# Mutating a minibinder against a CHRD domain-containing protein

The target was a CHRD domain-containing protein from Pseudomonadota.

Target sequence: MIRRTTLAVILAGFFAVPAFAAKEMPLTINLGAQNDSGETGTATLTPEGHKTKVVIELTNAPAGVAQPAHIHEGTCAKLDKAPKWKLEPVKDGKSTTMVPASLETILKDKTAINVHKSPDEIQVYVACGDIVHSKK

Starting binder: GIAEGLRRLRRRYPDAVEEFEETNPELYEAARTERFASPAQERLFRRVLLQYLDMYSGVTREEFERLIN

Predicted complex (target, then binder):
């Protein structure tokens, strides 16, 4: 009577490299003033599944102005003026947006966060920051 | 008129015109109804709408003037 020993060669010792842990790291970038606006601050990009939460915080933003904001292709030095992802306007120096793209997708090309002066002066830039990993 | 031109621009460049409507609702409504409070408000409408059309779609002033009028 031959016992069939099922040799379960479980290749189950592989803890997949926790790529998911790497995807959970927030990225914080600086936003520098443009056109002598005096508006500076940060944007924090936090991976959330297949989406990215983008939080903008600006100092010296004008009260009572909803400042349009977007992710553009390019860098602050050479920005594609067509927006790629819309962000919530910056109101009272704050904006929070759930972008329907992963952080990996946003970082695939050169991209930047740009803040525009006002709804009626959208071609004037007030703050911008390249979306890049910090080296330190 | 301007209302018909605005409808043409919305069909051709929906992203720009929809964003303009969201961010400049008083100017949009004045143009849609052709009830500008002043000639200055109409000039402001044309200037601001062109900014959105240029940003989103690269529309030139010449193309804008053809379509809005």

All structures and binding outcomes here came from computation, not experiment.

## The two contact helices

The first mutant carried E19D, T23I and Q51H, and with these the binder was predicted to bind about as well as the starting design. On binder helix 2, Asp19 lost the salt bridge that Glu19 had made with target Lys86 but hydrogen-bonded to target His70, while Ile23 reached target Pro68 as well as Pro119. On helix 4, His51 lay against target Gln123 without the glutamine's hydrogen bonds to the target backbone. Binder Asn24 and Tyr52 also lost their hydrogen bonds to target Pro119. Gains and losses may have cancelled, and the starting design remained the parent sequence, the one on which the next mutant was built.

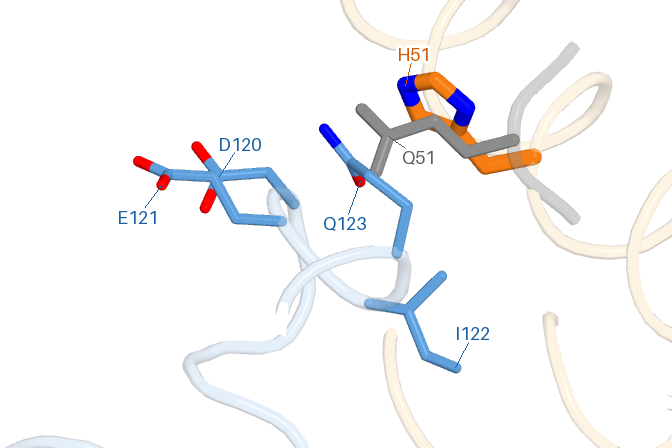
Q51H beside target Asp120, Ile122 and Gln123, with the old side chain gray, the new one orange and target residues blue. Each close-up shows one of several predicted models, with close polar atoms joined by dashes; the text follows the consensus of the predictions, so the two can differ.

The predicted affinity conferred by E22K, V48H and M55W trailed far behind that of the parent sequence. Binder Glu22 had paired with target Lys86, Val48 had rested against target Asp120, and Met55 had contacted target Pro83 and Ile122. The mutant could not be placed reliably on the target, so charge repulsion at position 22 and crowding at 55 were only plausible explanations. It was discarded.

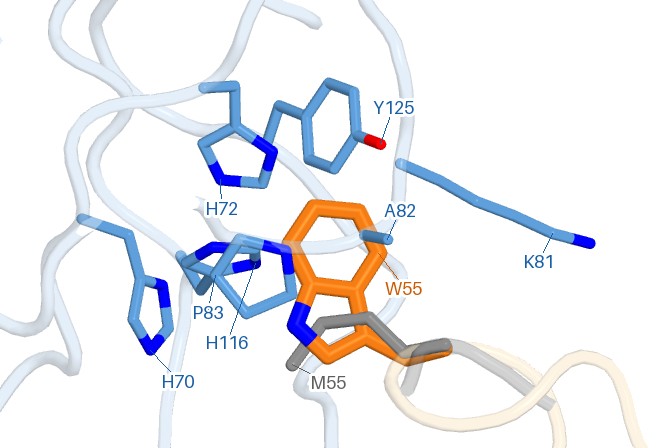
M55W, laid onto the parent's pose, near target His70, His72, Pro83 and His116.

The L44R and Q51G variant was predicted to bind far more avidly than the parent sequence. Binder Leu44 had made no lasting contact, and Arg44 only grazed target Asp120. Gly51 gave up the glutamine's hydrogen bonds to the backbone of target Asp120, Ile122 and Gln123. The gains appeared elsewhere: binder Glu19 and Met55 settled against target His70, and binder Arg47 hydrogen-bonded to the backbone of target Asp120. Removing a side chain may have let its neighbours seat better, although neither mutation was tested alone. Both entered the parent sequence.

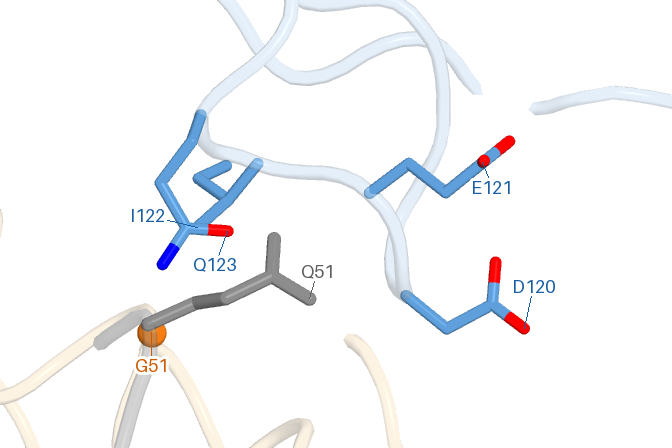
Q51G beside target Asp120, Glu121, Ile122 and Gln123.

## The target's histidines and Pro119 loop

With T23I and M55Y, the binder was expected to bind far worse. Ile23 again added contact with target Pro68. Tyr55 kept the methionine's partners and hydrogen-bonded to target His70, His72 and His116, while binder Gly51 and Asp54 gained bonds to target Gln123. These richer contacts did not explain the result. One possibility was that burying a large, polar ring cost more than its hydrogen bonds repaid. Neither mutation was kept.

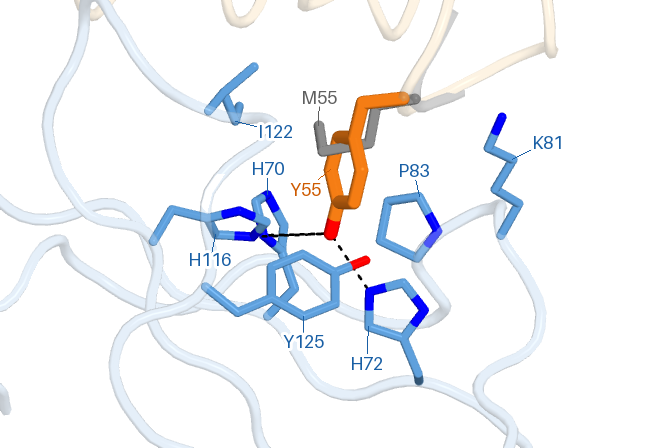
M55Y among target His70, His72, Pro83, His116 and Ile122.

The modelled affinity with V48K and Y52L fell far below that of the parent sequence, and the binder shifted on the target. Lys48 paired with target Asp80, away from the valine's partner, Asp120. Tyr52 had lain against target Pro119 and Ile122 and hydrogen-bonded to the Pro119 backbone, whereas Leu52 met target Ala82. Binder Asn24 and Arg47 lost their bonds to the Pro119 loop too. A missing anchor, a competing charge pair or both could have caused the move, and the mutant was dropped.

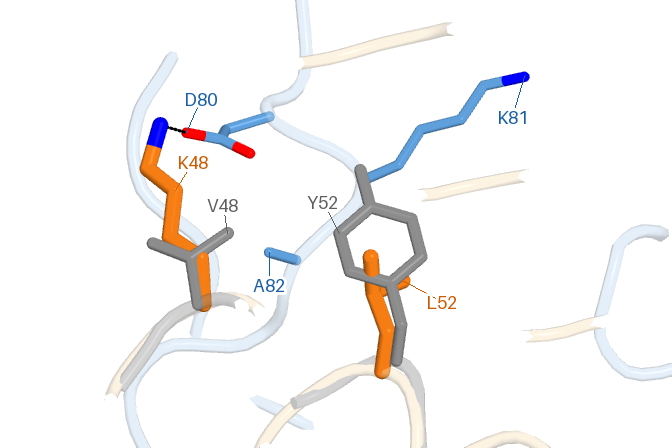
Y52L and V48K near target Asp80, Lys81 and Ala82, with the old binder laid onto the new pose.

## Target Lys86 and the neighbouring nonpolar surface

The E19D, E22D and R44Q variant was predicted to bind about as well as the parent sequence. The shorter acids did much the same work as the glutamates: Asp19 hydrogen-bonded to target His70, and Asp22 paired with target Lys86. Gln44, like the arginine, only brushed target Asp120. Binder Asn24 left target Pro119, but binder Arg47 exchanged its backbone bond for a salt bridge with target Asp120. Acid length appeared to matter little here, and the parent sequence stood.

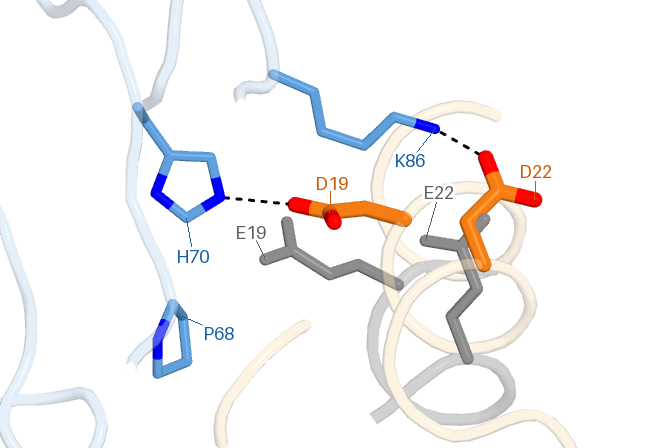
E19D and E22D near target Pro68, His70 and Lys86.

When Y52D and M55I were made, computed binding became far worse, and no dependable complex emerged. Binder Tyr52 and Met55 had together covered target His70, Pro83, Pro119 and Ile122. A short, charged aspartate probably suited that largely nonpolar surface poorly, and branched isoleucine may have lacked methionine's flexible reach. Both were left behind.

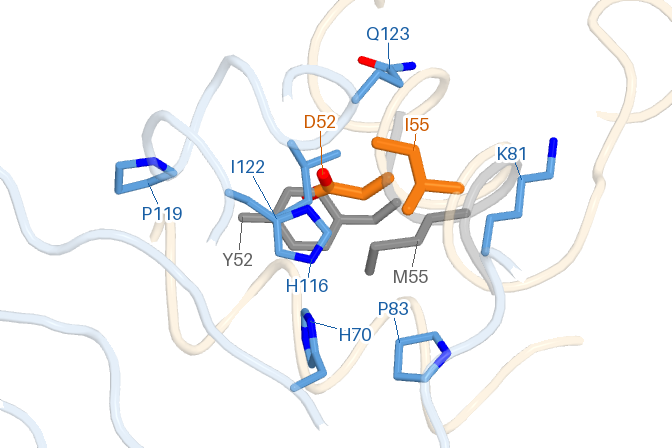
M55I and Y52D, laid onto the parent's pose, near target His70, Pro83, Pro119 and Ile122.

The affinity predicted for E19W and E22W fell far short of the parent sequence's. The binder's glutamates had supplied a hydrogen bond to target His70 and a salt bridge to target Lys86. Tryptophans removed both negative charges and added considerable bulk, but without a trustworthy model of the complex these effects could not be told apart. The mutant was set aside.

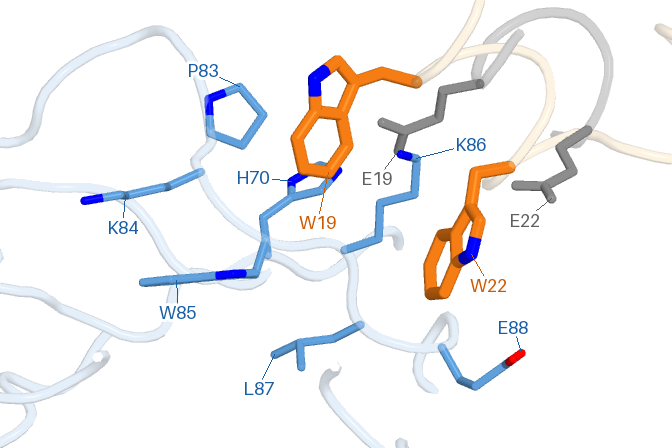
E19W and E22W near target His70, Trp85, Lys86 and Glu88.

The E19S, N24V and Y56D variant was expected to bind far less avidly than the parent sequence. Ser19 no longer reached target His70 or Lys86. Val24 still touched target Pro119 but lacked the asparagine's hydrogen bond to its backbone. Asp56 merely skimmed target Ala82, whereas the tyrosine ring had leaned on target Pro83. Any of these losses could have contributed, and none of the mutations was retained.

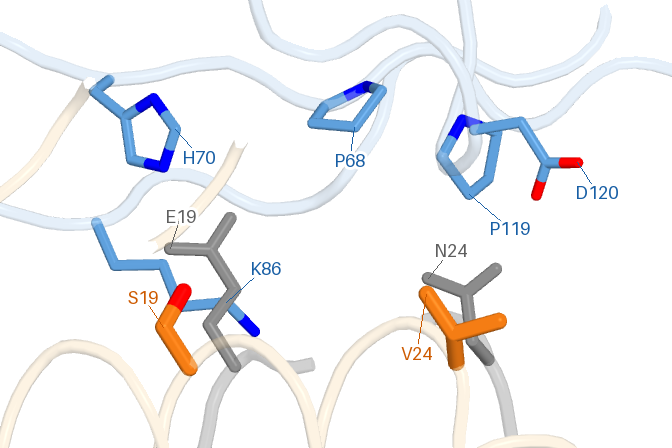
N24V and E19S near target His70, Lys86 and Pro119.

## Along binder helix 4

With Y52S and D54E, the binder was predicted to bind far worse, and its placement became uncertain. Glu54 preserved the charge with which Asp54 had paired with target Lys81, whereas Ser52 had no ring to cover target Pro119 and Ile122. Chemistry made the lost tyrosine the likelier cause, though this pair could not establish that. The parent sequence was unchanged.

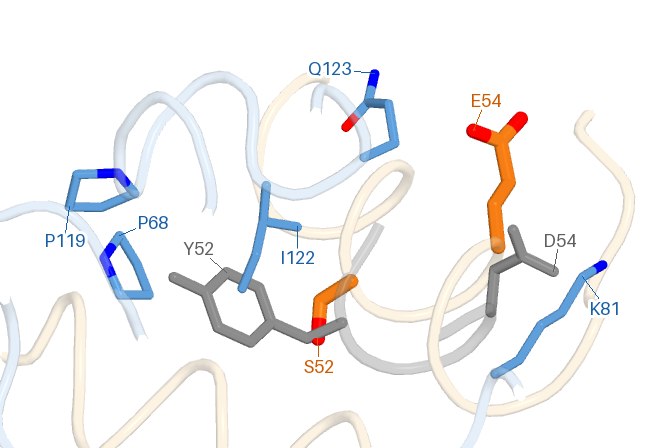
Y52S and D54E near target Lys81, Pro119, Ile122 and Gln123.

The computed affinity conferred by V48I and M55P lagged far behind that of the parent sequence, again without a reliable bound structure. Ile48 only modestly enlarged the valine that had touched target Asp120. Pro55 removed the side chain spanning target His70, Pro83 and Ile122, and, having no backbone NH to donate, may also have disrupted the helix. Neither went forward.

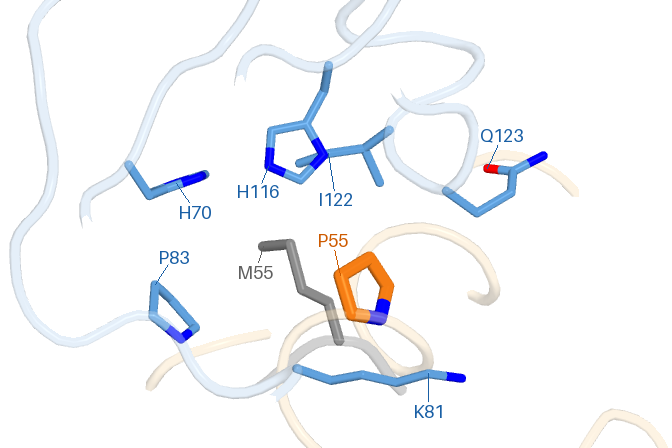
M55P near target His70, Pro83, His116 and Ile122.

## Around the target's prolines

The I2E, T23L and S57R variant was predicted to bind more avidly than the parent sequence. Binder positions 2 and 57 made no persistent target contact before or after. Thr23 had touched only target Pro119, but Leu23 spanned target Pro68, Pro89 and Pro119. Proline rings offer a nonpolar surface that suits leucine, making this a plausible source of the gain, although indirect effects of the new charges could not be excluded. All three mutations joined the parent sequence.

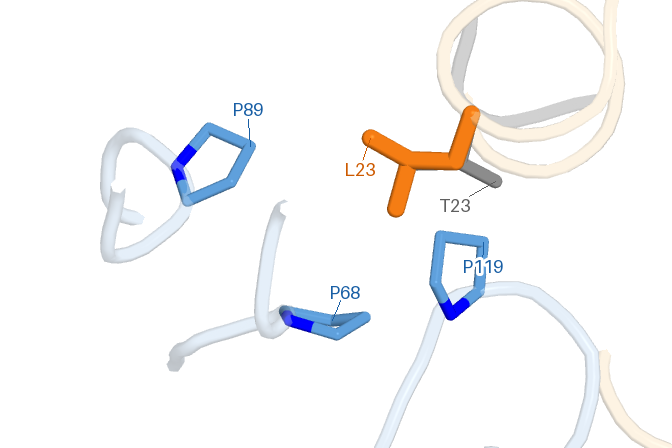
T23L among target Pro68, Pro89 and Pro119.

Once R44F, G51E and Y52R were introduced, the binder was expected to bind far worse. In the updated parent sequence, Arg44 formed a salt bridge with target Asp120, which phenylalanine could not make. Glu51 added bulk and charge where glycine had skirted target Ile122 and Gln123, and Arg52 replaced the ring lying on target Pro119. No credible complex was available to separate these possible causes, and the mutant was discarded.

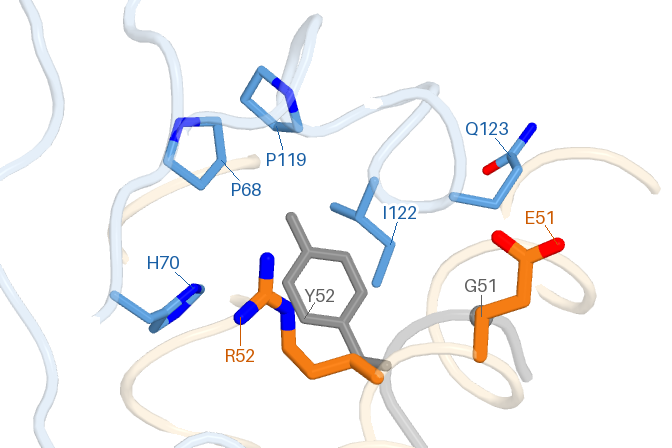
Y52R and G51E near target Pro119, Ile122 and Gln123.

The predicted affinity with G5R, L23T and E26R trailed that of the parent sequence. Binder positions 5 and 26 had no stable target contact in either form. Restoring Thr23 gave up target Pro68 and Pro89, leaving only Pro119. This supported the inference that leucine's wider coverage helped, although the accompanying arginines prevented a clean test. The parent sequence was retained.

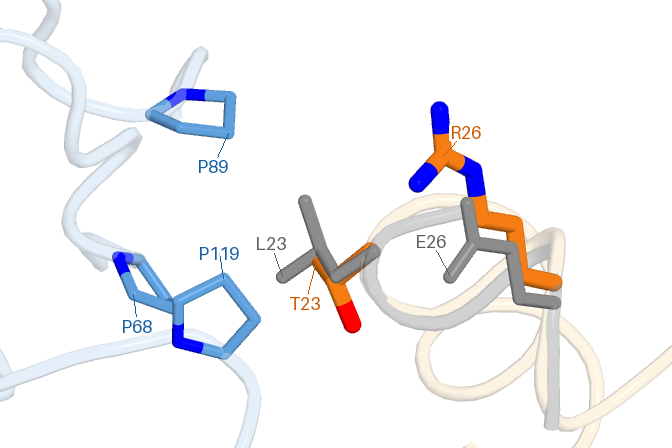
L23T and E26R with target Pro68, Pro89 and Pro119.

## Aromatic contacts and charged partners

The E22K, Y52F and Y56Q variant was modelled as binding far less avidly than the parent sequence. Lys22 paired with target Glu88, relieving a close approach of like charges but sacrificing the salt bridge to target Lys86. Phe52 still covered target Pro119 and Ile122 but had no hydroxyl for the backbone hydrogen bond, and Gln56 kept little of the tyrosine's contact with target Pro83. New links from binder Asp54 to target Gln123 and binder Arg57 to target Asp80 apparently did not compensate, and the mutant was dropped.

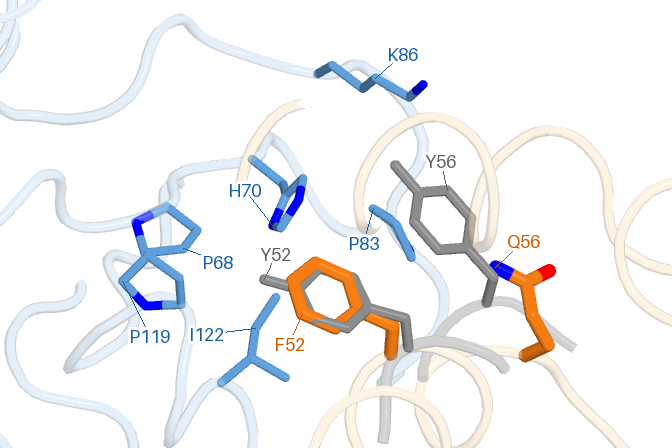
Y52F and Y56Q near target Pro83, Pro119 and Ile122.

With R44K and V48M, the binder was predicted to bind about equally well. Met48 rested on target Asp120 as valine had. Lys44 lost the arginine's salt bridge to that aspartate, but binder Arg47 formed one in place of its backbone bond. This handover may have cushioned the change, even though binder Asn24 let go of target Pro119. The parent sequence stayed as it was.

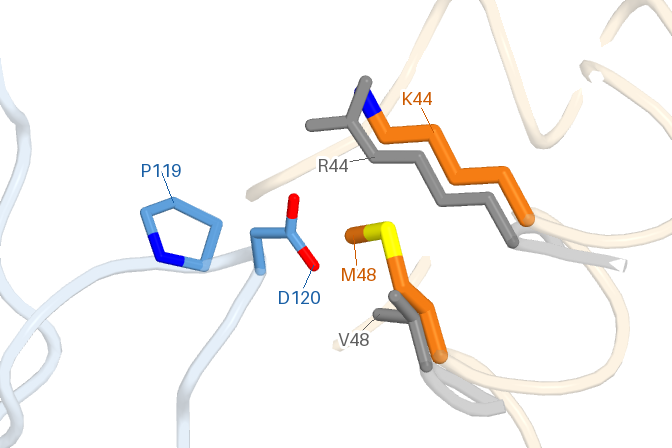
V48M and R44K beside target Pro119 and Asp120.

## The whole interface

The best design carried I2E, T23L, L44R, Q51G and S57R. It had a confidently modelled interface and was predicted to bind far better than the starting binder.

Final binder: GEAEGLRRLRRRYPDAVEEFEELNPELYEAARTERFASPAQERRFRRVLLGYLDMYRGVTREEFERLIN

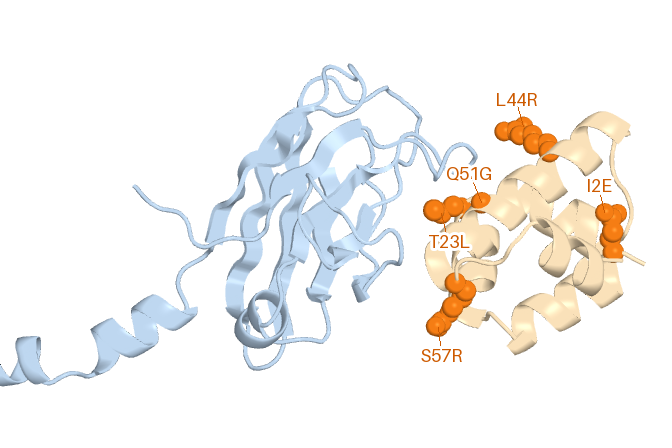
The final complex, with the target pale blue, the binder pale orange and the side chains that differ from the start as orange spheres.

The predictions favored a binder that covered the target's nonpolar loop surfaces: Leu23 across target Pro68, Pro89 and Pro119, Tyr52 on target Pro119 and Ile122 with its hydroxyl bonded to the backbone, flexible Met55 among target His70, Pro83 and Ile122, and Tyr56 on target Pro83. They also favored glycine at binder position 51, introduced alongside Arg44, even at the price of the glutamine's hydrogen bonds.

Around this core, the preferred design placed acids at binder positions 19, 22 and 54, facing target His70, Lys86 and Lys81. Binder Asn24 and Arg47 bonded to the target backbone, though some mutants lost those bonds without a predicted penalty. Aspartate at 19 and 22, glutamine or lysine at 44 and methionine at 48 were tolerated in the combinations tried. The predictions disfavored every mutant that replaced binder Tyr52, Met55 or Tyr56, put lysine at 22, or exchanged the acids at 19 and 22 for tryptophans. Because the mutations came in groups, these patterns were guides to what to avoid, not verdicts on single residues.